Scientist: The binder covers a surface of strands, loops and short helical stretches on its target, a bacterial cytotoxic translational repressor from a toxin-antitoxin stability system.

The target sequence is MVCPRTRRRDRGVSPKRGDRAAPPPIGDEFDLRFANTEAANGWDHLYRHAAGNLRRAFDKIRSAPRAADDPARHHRLKGKLGSTVWKGQTLERWQYEVTGGGHIWYLVDDANRTAWITYAGTGHPKATD

The starting binder, our first baseline, is QAELTPAEDAELQSLVDAFRAANEAGATDRTGLHARHDAFVDKYLPGSSDQEKAFLRSLGDKDPDQFGRYMLQLMREVKAQ

The predicted pose of the binder on its target:
Amino acid sequence: MVCPRTRRRDRGVSPKRGDRAAPPPIGDEFDLRFANTEAANGWDHLYRHAAGNLRRAFDKIRSAPRAADDPARHHRLKGKLGSTVWKGQTLERWQYEVTGGGHIWYLVDDANRTAWITYAGTGHPKATD
Amino acid sequence: QAELTPAEDAELQSLVDAFRAANEAGATDRTGLHARHDAFVDKYLPGSSDQEKAFLRSLGDKDPDQFGRYMLQLMREVKAQ
């Protein structure tokens, strides 16, 4: 089975803004979509480096985007970063730590039942601190 | 979507340039750079947690250009609030 990275969205070279990050939601799940191309590219990078951890992050975000059961890894950002105006609505910004140094930041859009991924990737070039 | 002033842009660009210079020099001690970064975050993204600052400065260490783009986006969003 070939890696599904290509042919997936008929966009040519890279995923686009608005693309669904994963299979469609079921039940009360949130949909995960990319807010920008850099987030989509960072998601693909995390997939190549930490697929299992990324799958856990995906499952958690879509089932419970505001979960409080692991606040060290999964929490709303503090201060001014904790909210932003996105398409005319004030949305909360949340973080999920995928692995040591791997992070997802996303906006929780209740009206559309969507988590808009604004960043995905690693911040550390090599070692943890 | 608020625009940054030229002074704000210059401050951000100066910080991005400091991350680049540290990378070009192969700097392993980044204490001063990170303190400067954290003060910048306190000024423009007030109320950020220690975890958020650590993430953002690690992005600066890894990829100063991506750091610059993402920081610009965040600053514009906060300013528009």

Colleague: Its third and fourth helices lie across target W105 and Y119, and the preceding loop meets target K78, K80 and L81. All structures and outcomes here are computed, with no experiment behind them.

Scientist: How does the F55Y variant bind compared with the baseline?

Colleague: More tightly, the prediction says. This helix 3 ring keeps target H103 and W105, trades Y119 for Q95, and hydrogen-bonds to E97. Tyrosine seems to suit a site with both aromatic and polar neighbors. F55Y joins the baseline.

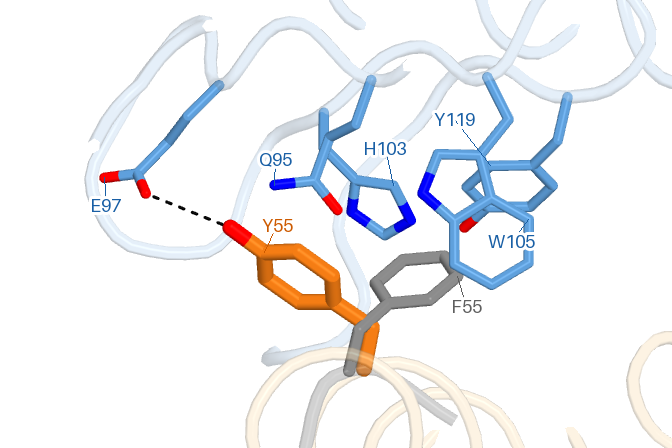
F55Y near target H103, W105 and E97, with the old side chain gray, the new one orange and target residues blue. The close-ups each come from a single predicted structure, whose polar contacts are dashed; a bond that most other predictions lack is treated as absent in the text.

Scientist: Is Y55L+L59T+V78E likely to make the binder stickier?

Colleague: No, likely far less sticky, and no reliable complex emerges. Helix 3 gives up its ring against target H103 and W105 and its leucine against Y119, while helix 4 gains a charge by K80. Lost hydrophobic coverage is plausible, but the mutations can't be separated.

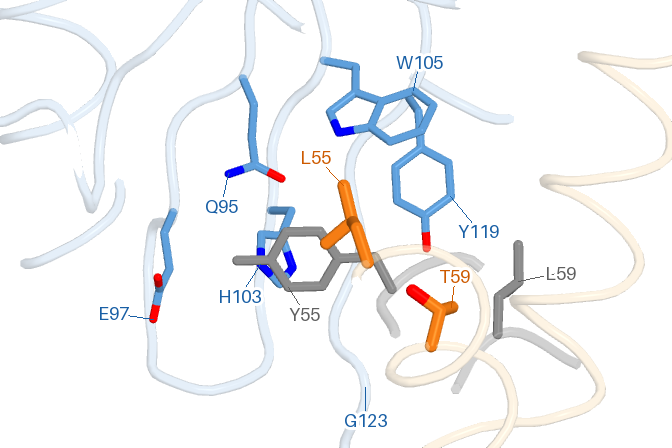
Y55L and L59T near target H103, W105 and Y119.

Scientist: Would E52D compromise the binder's hold?

Colleague: Yes, it likely would. The shorter helix 3 acid keeps target L77 and the K78 backbone bond, and adds a hydrogen bond to H75. But it no longer rests against K78 or W105, and binder Q51 loses its bonds to H75 and Q95. Reach may matter in this setting.

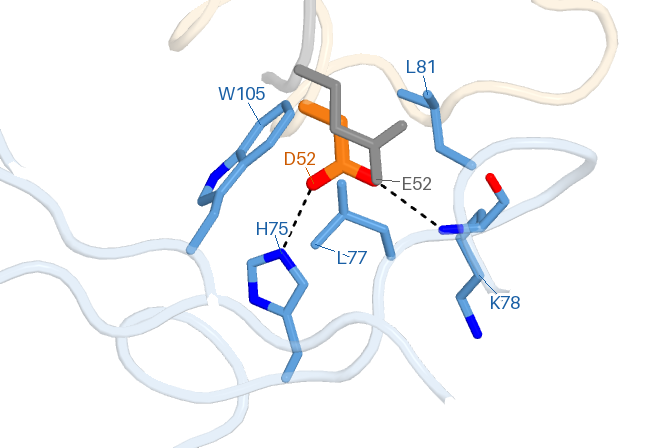
E52D beside target H75, L77 and K78.

Scientist: Tell me if P46S+S48D+V78Y compromises binding.

Colleague: Yes, severely, in the prediction, with no trustworthy placement. Loop residue P46 and helix 4's V78 both lie against target K80 in the baseline, while S48 only grazes that stretch. Removing proline may loosen the loop, though no single mutation can be blamed.

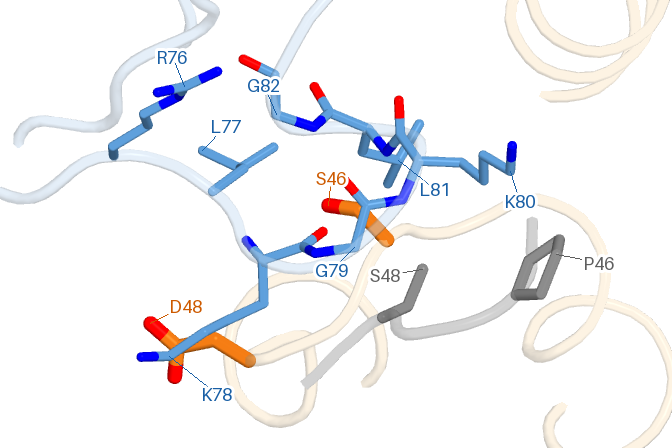
P46S and S48D near target K78, K80 and L81, with the variant laid onto the earlier design's pose.

Scientist: Plainly, does Y70F help or harm binding?

Colleague: It is predicted to help. The helix 4 ring stays against target W105 and Y119 but gives up its hydrogen bond to T118, while binder Y55 gains contact and a bond with Y119. Perhaps a partly buried hydroxyl costs more than its bond repays. Y70F is carried forward.

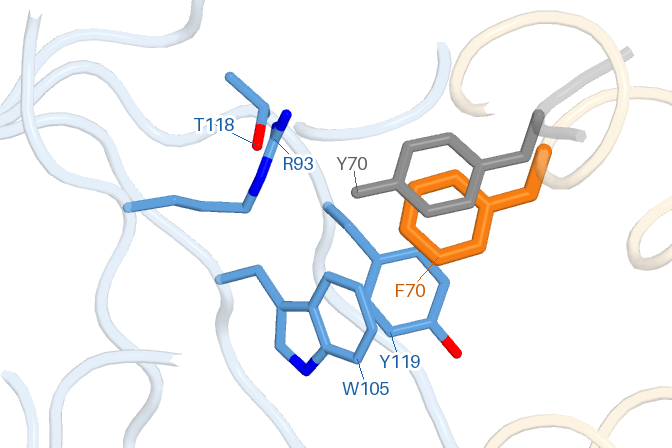
Y70F beside target W105, T118 and Y119.

Scientist: Does S49R improve affinity?

Colleague: No, predicted affinity drops sharply. The loop serine sits against target K78; arginine keeps that contact and adds hydrogen bonds to H75 and the R76 backbone. However, binder E52 loses its packing with K78, and Y55 leaves Y119. A long cation may fit poorly on this basic stretch despite its new bonds.

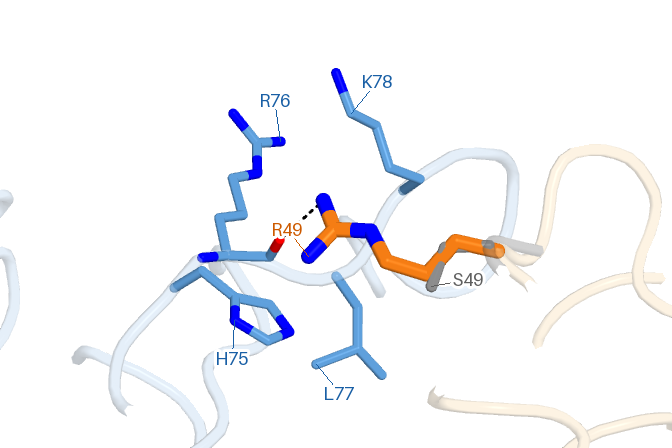
S49R beside target H75, R76 and K78.

Scientist: How does F70L+L74F+V78D compare with the baseline?

Colleague: It is modelled to bind more weakly. Along helix 4, L70 keeps target Y119 but loses W105, F74 adds R93 to its L81 and W105 contacts, and D78 forms a salt bridge with K80. Those gains apparently fail to offset the losses, which may include the ring at 70.

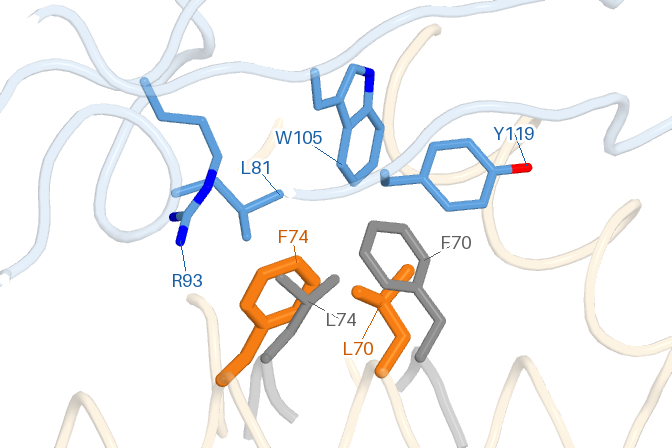
L74F and F70L near target L81, R93, W105 and Y119.

Scientist: Is Q51R+E52D+D63N likely to make it stickier?

Colleague: Yes, likely stickier. In helix 3, R51 lies against target A72 and bonds to the P71 backbone, where glutamine bonded to A72's. D52 bonds to H75 and keeps L77, losing K78. In the following loop, N63 touches and hydrogen-bonds to G123, where aspartate had no steady contact. All three enter the baseline. Since E52D alone fared worse, either its companions outweigh it or they change its setting.

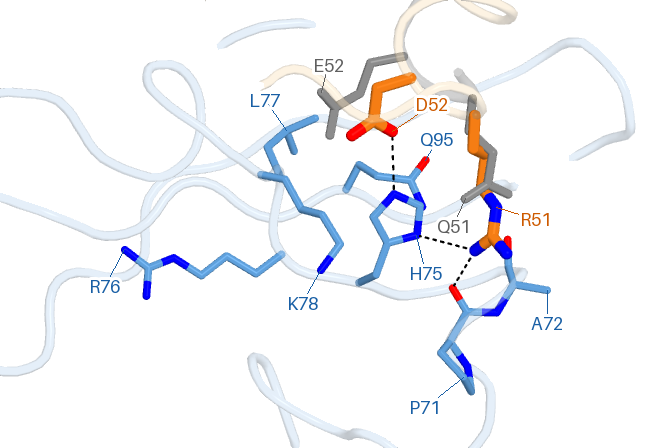
E52D and Q51R near target P71, A72, H75 and L77.

Scientist: Would N63S+Q66Y+F70D compromise the hold?

Colleague: Very likely, and badly: the binder finds no dependable position. The mutations replace the asparagine bonded to target G123, enlarge a marginal helix 4 residue, and put an acid where a ring met W105 and Y119. Burying that charge is a reasonable suspect, though it isn't isolated.

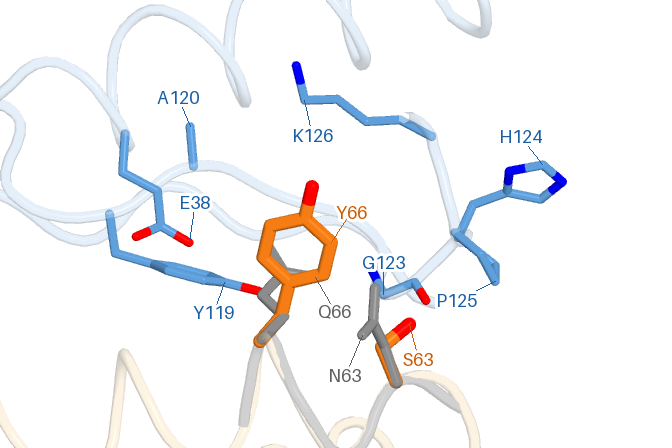
Q66Y and N63S near target E38, Y119 and G123, with the variant laid onto the earlier design's pose.

Scientist: Tell me if Y55F compromises binding.

Colleague: No, predicted binding is about the same. Tyrosine's hydrogen bonds to target Y119 and the G101 and G121 backbones vanish, but phenylalanine keeps H103 and Y119 and adds W105. The hydroxyl's earlier advantage seems to depend on context, with the ring sufficient here. The baseline keeps Y55.

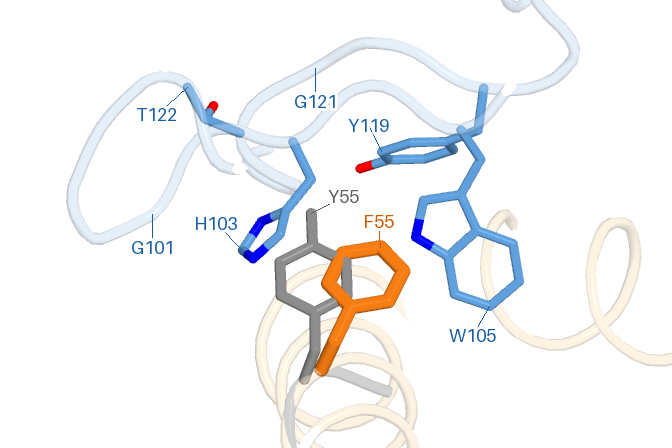
Y55F among target G101, H103, W105 and Y119.

Scientist: Does P46Q+D52Y+F70I help or harm?

Colleague: It harms predicted binding greatly, leaving no credible complex. Three sites change together: the proline at target K80, the acid bonded to H75, and the ring against W105 and Y119. Isoleucine is hydrophobic but lacks a flat face, and tyrosine is much bulkier than aspartate; any of the changes could contribute.

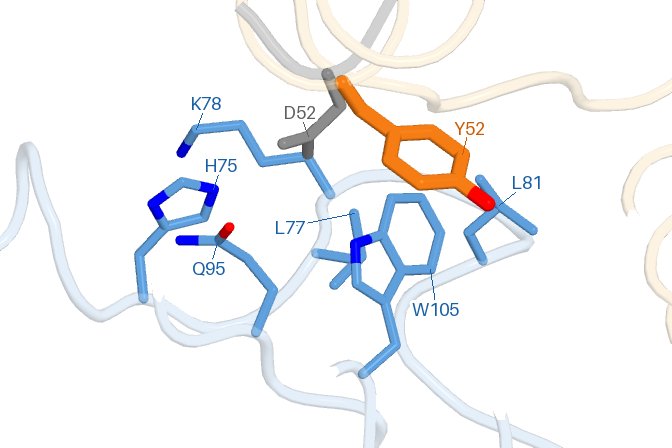
D52Y near target H75, L77 and K78, with the variant laid onto the earlier design's pose.

Scientist: Does K62N+Q66N+R69Y improve affinity?

Colleague: No, computed affinity falls steeply, and the binder's placement is uncertain. K62, in helix 3, normally leans against target G123, Q66 is peripheral, and R69, in helix 4, forms a salt bridge with E38. Tyrosine can't supply that charge, which may be part of the cost.

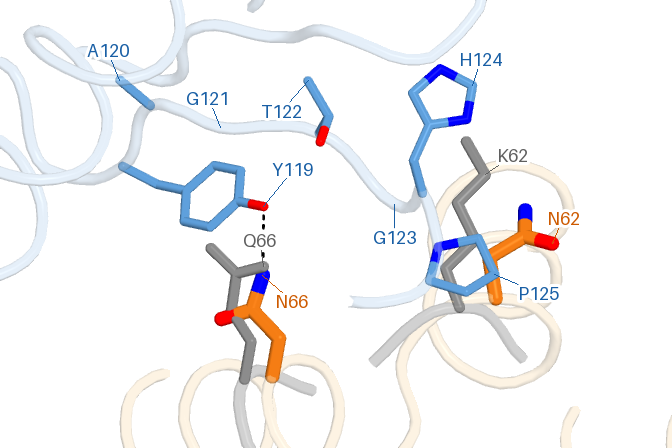
K62N and Q66N near target Y119, G123 and H124.

Scientist: How does F70Y bind relative to the baseline?

Colleague: Much more weakly, by prediction. The ring still meets target W105 and Y119 and regains the T118 hydrogen bond. But binder Q73 loses its bond to T118's backbone, and Y55 its bonds to G101 and G121. Both directions of this swap favor phenylalanine, suggesting the hydroxyl disturbs the surrounding fit.

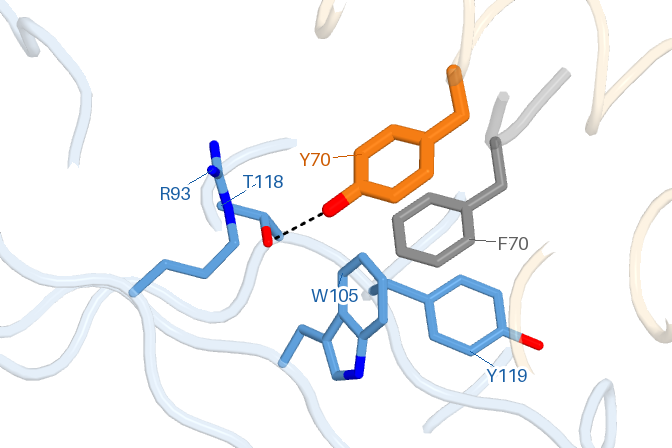
F70Y beside target R93, W105, T118 and Y119.

Scientist: Is Y55L+L74V+Q81R likely to be stickier?

Colleague: No, likely much less sticky, and the binder shifts. L55 touches target Q95, H103 and W105 but loses Y119 and tyrosine's hydrogen bonds. The smaller V74 loses W105 and hardly reaches L81. At the binder's end, R81 lacks glutamine's bonds to the K80 and S83 backbones. Thinner packing and lost bonds may both count.

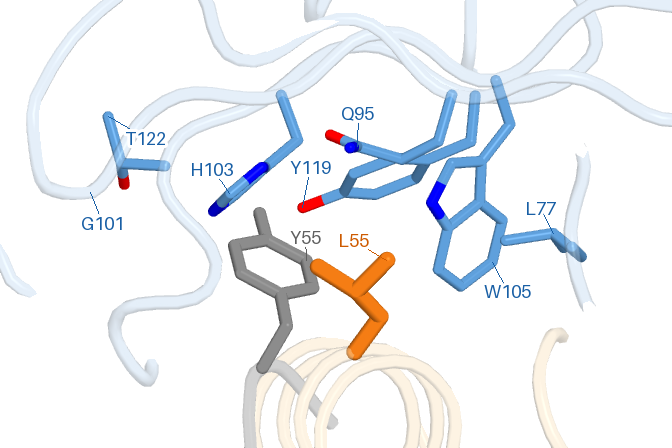
Y55L near target Q95, H103, W105 and Y119.

Scientist: Would S48F compromise the hold?

Colleague: Yes, the prediction is a far weaker hold. The loop serine only brushes target K78 and L81. Phenylalanine presses against K80 and L81, but with the binder in a different orientation, so the ring may not fit the original arrangement.

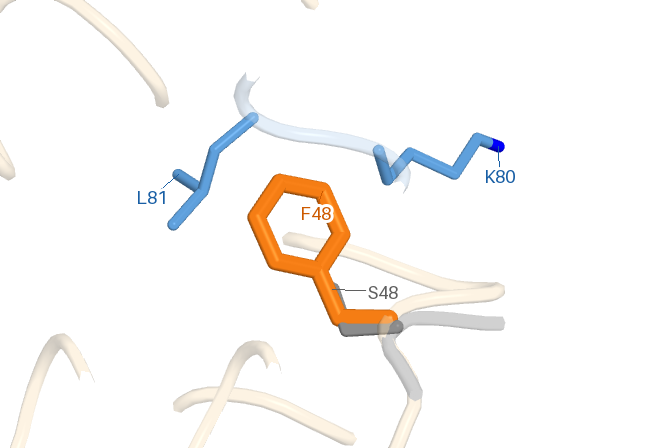
S48F beside target K80 and L81, with the old binder laid onto the new pose.

Scientist: Tell me if G47E+D52H+Q81W compromises binding.

Colleague: Yes, heavily, as modelled, with no convincing bound arrangement. A flexible loop glycine near target K78 and G79 becomes an acid, the aspartate bonded to H75 becomes histidine, and the glutamine bonded to the K80 and S83 backbones becomes a bulky ring. Their separate effects are unknown.

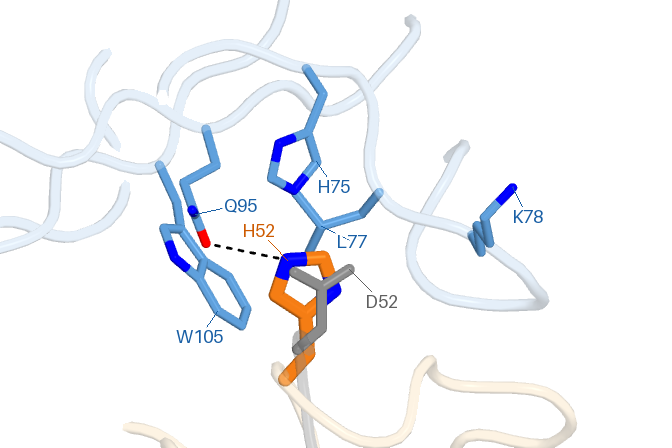
D52H near target H75, L77 and K78.

Scientist: Which design comes out best overall?

Colleague: The one carrying Q51R+E52D+F55Y+D63N+Y70F. It is predicted to bind far better than the start, with a confidently modelled interface.

Its sequence is QAELTPAEDAELQSLVDAFRAANEAGATDRTGLHARHDAFVDKYLPGSSDRDKAYLRSLGDKNPDQFGRFMLQLMREVKAQ

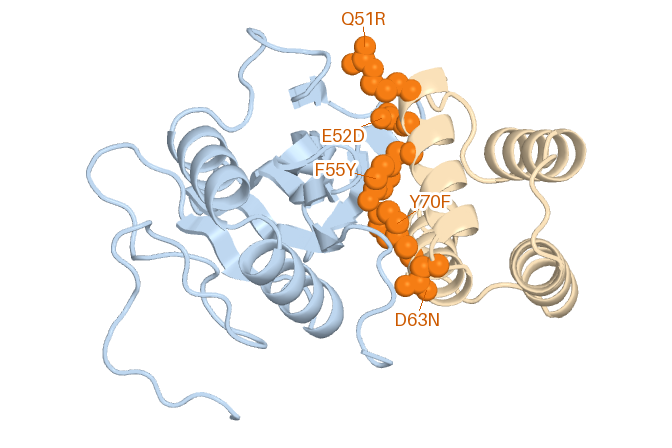
The whole final complex, with the target pale blue, the binder pale orange and side chains that differ from the start as orange spheres.

Scientist: What does this target want from a binder?

Colleague: The predictions favor a hydrophobic center over target H103, W105, Y119 and L81. That means an aromatic ring at binder position 55, phenylalanine rather than tyrosine at 70, and, less directly tested, leucines at 56, 59 and 74.

Around it, the favored design places polar side chains: binder R51 by target P71, D52 at H75 and N63 at G123, which are supported only as a set. It retains salt bridges from binder R69 to target E38 and binder E77 to target R93, with P46, V78 and Q81 meeting target K80.

The predictions disfavor bulky replacements for the loop serines at 48 and 49, and every combination that removed the ring at 55 or 70 fared worse. An extra hydrogen bond or salt bridge is no guarantee of better predicted binding, especially when the neighboring contacts suffer.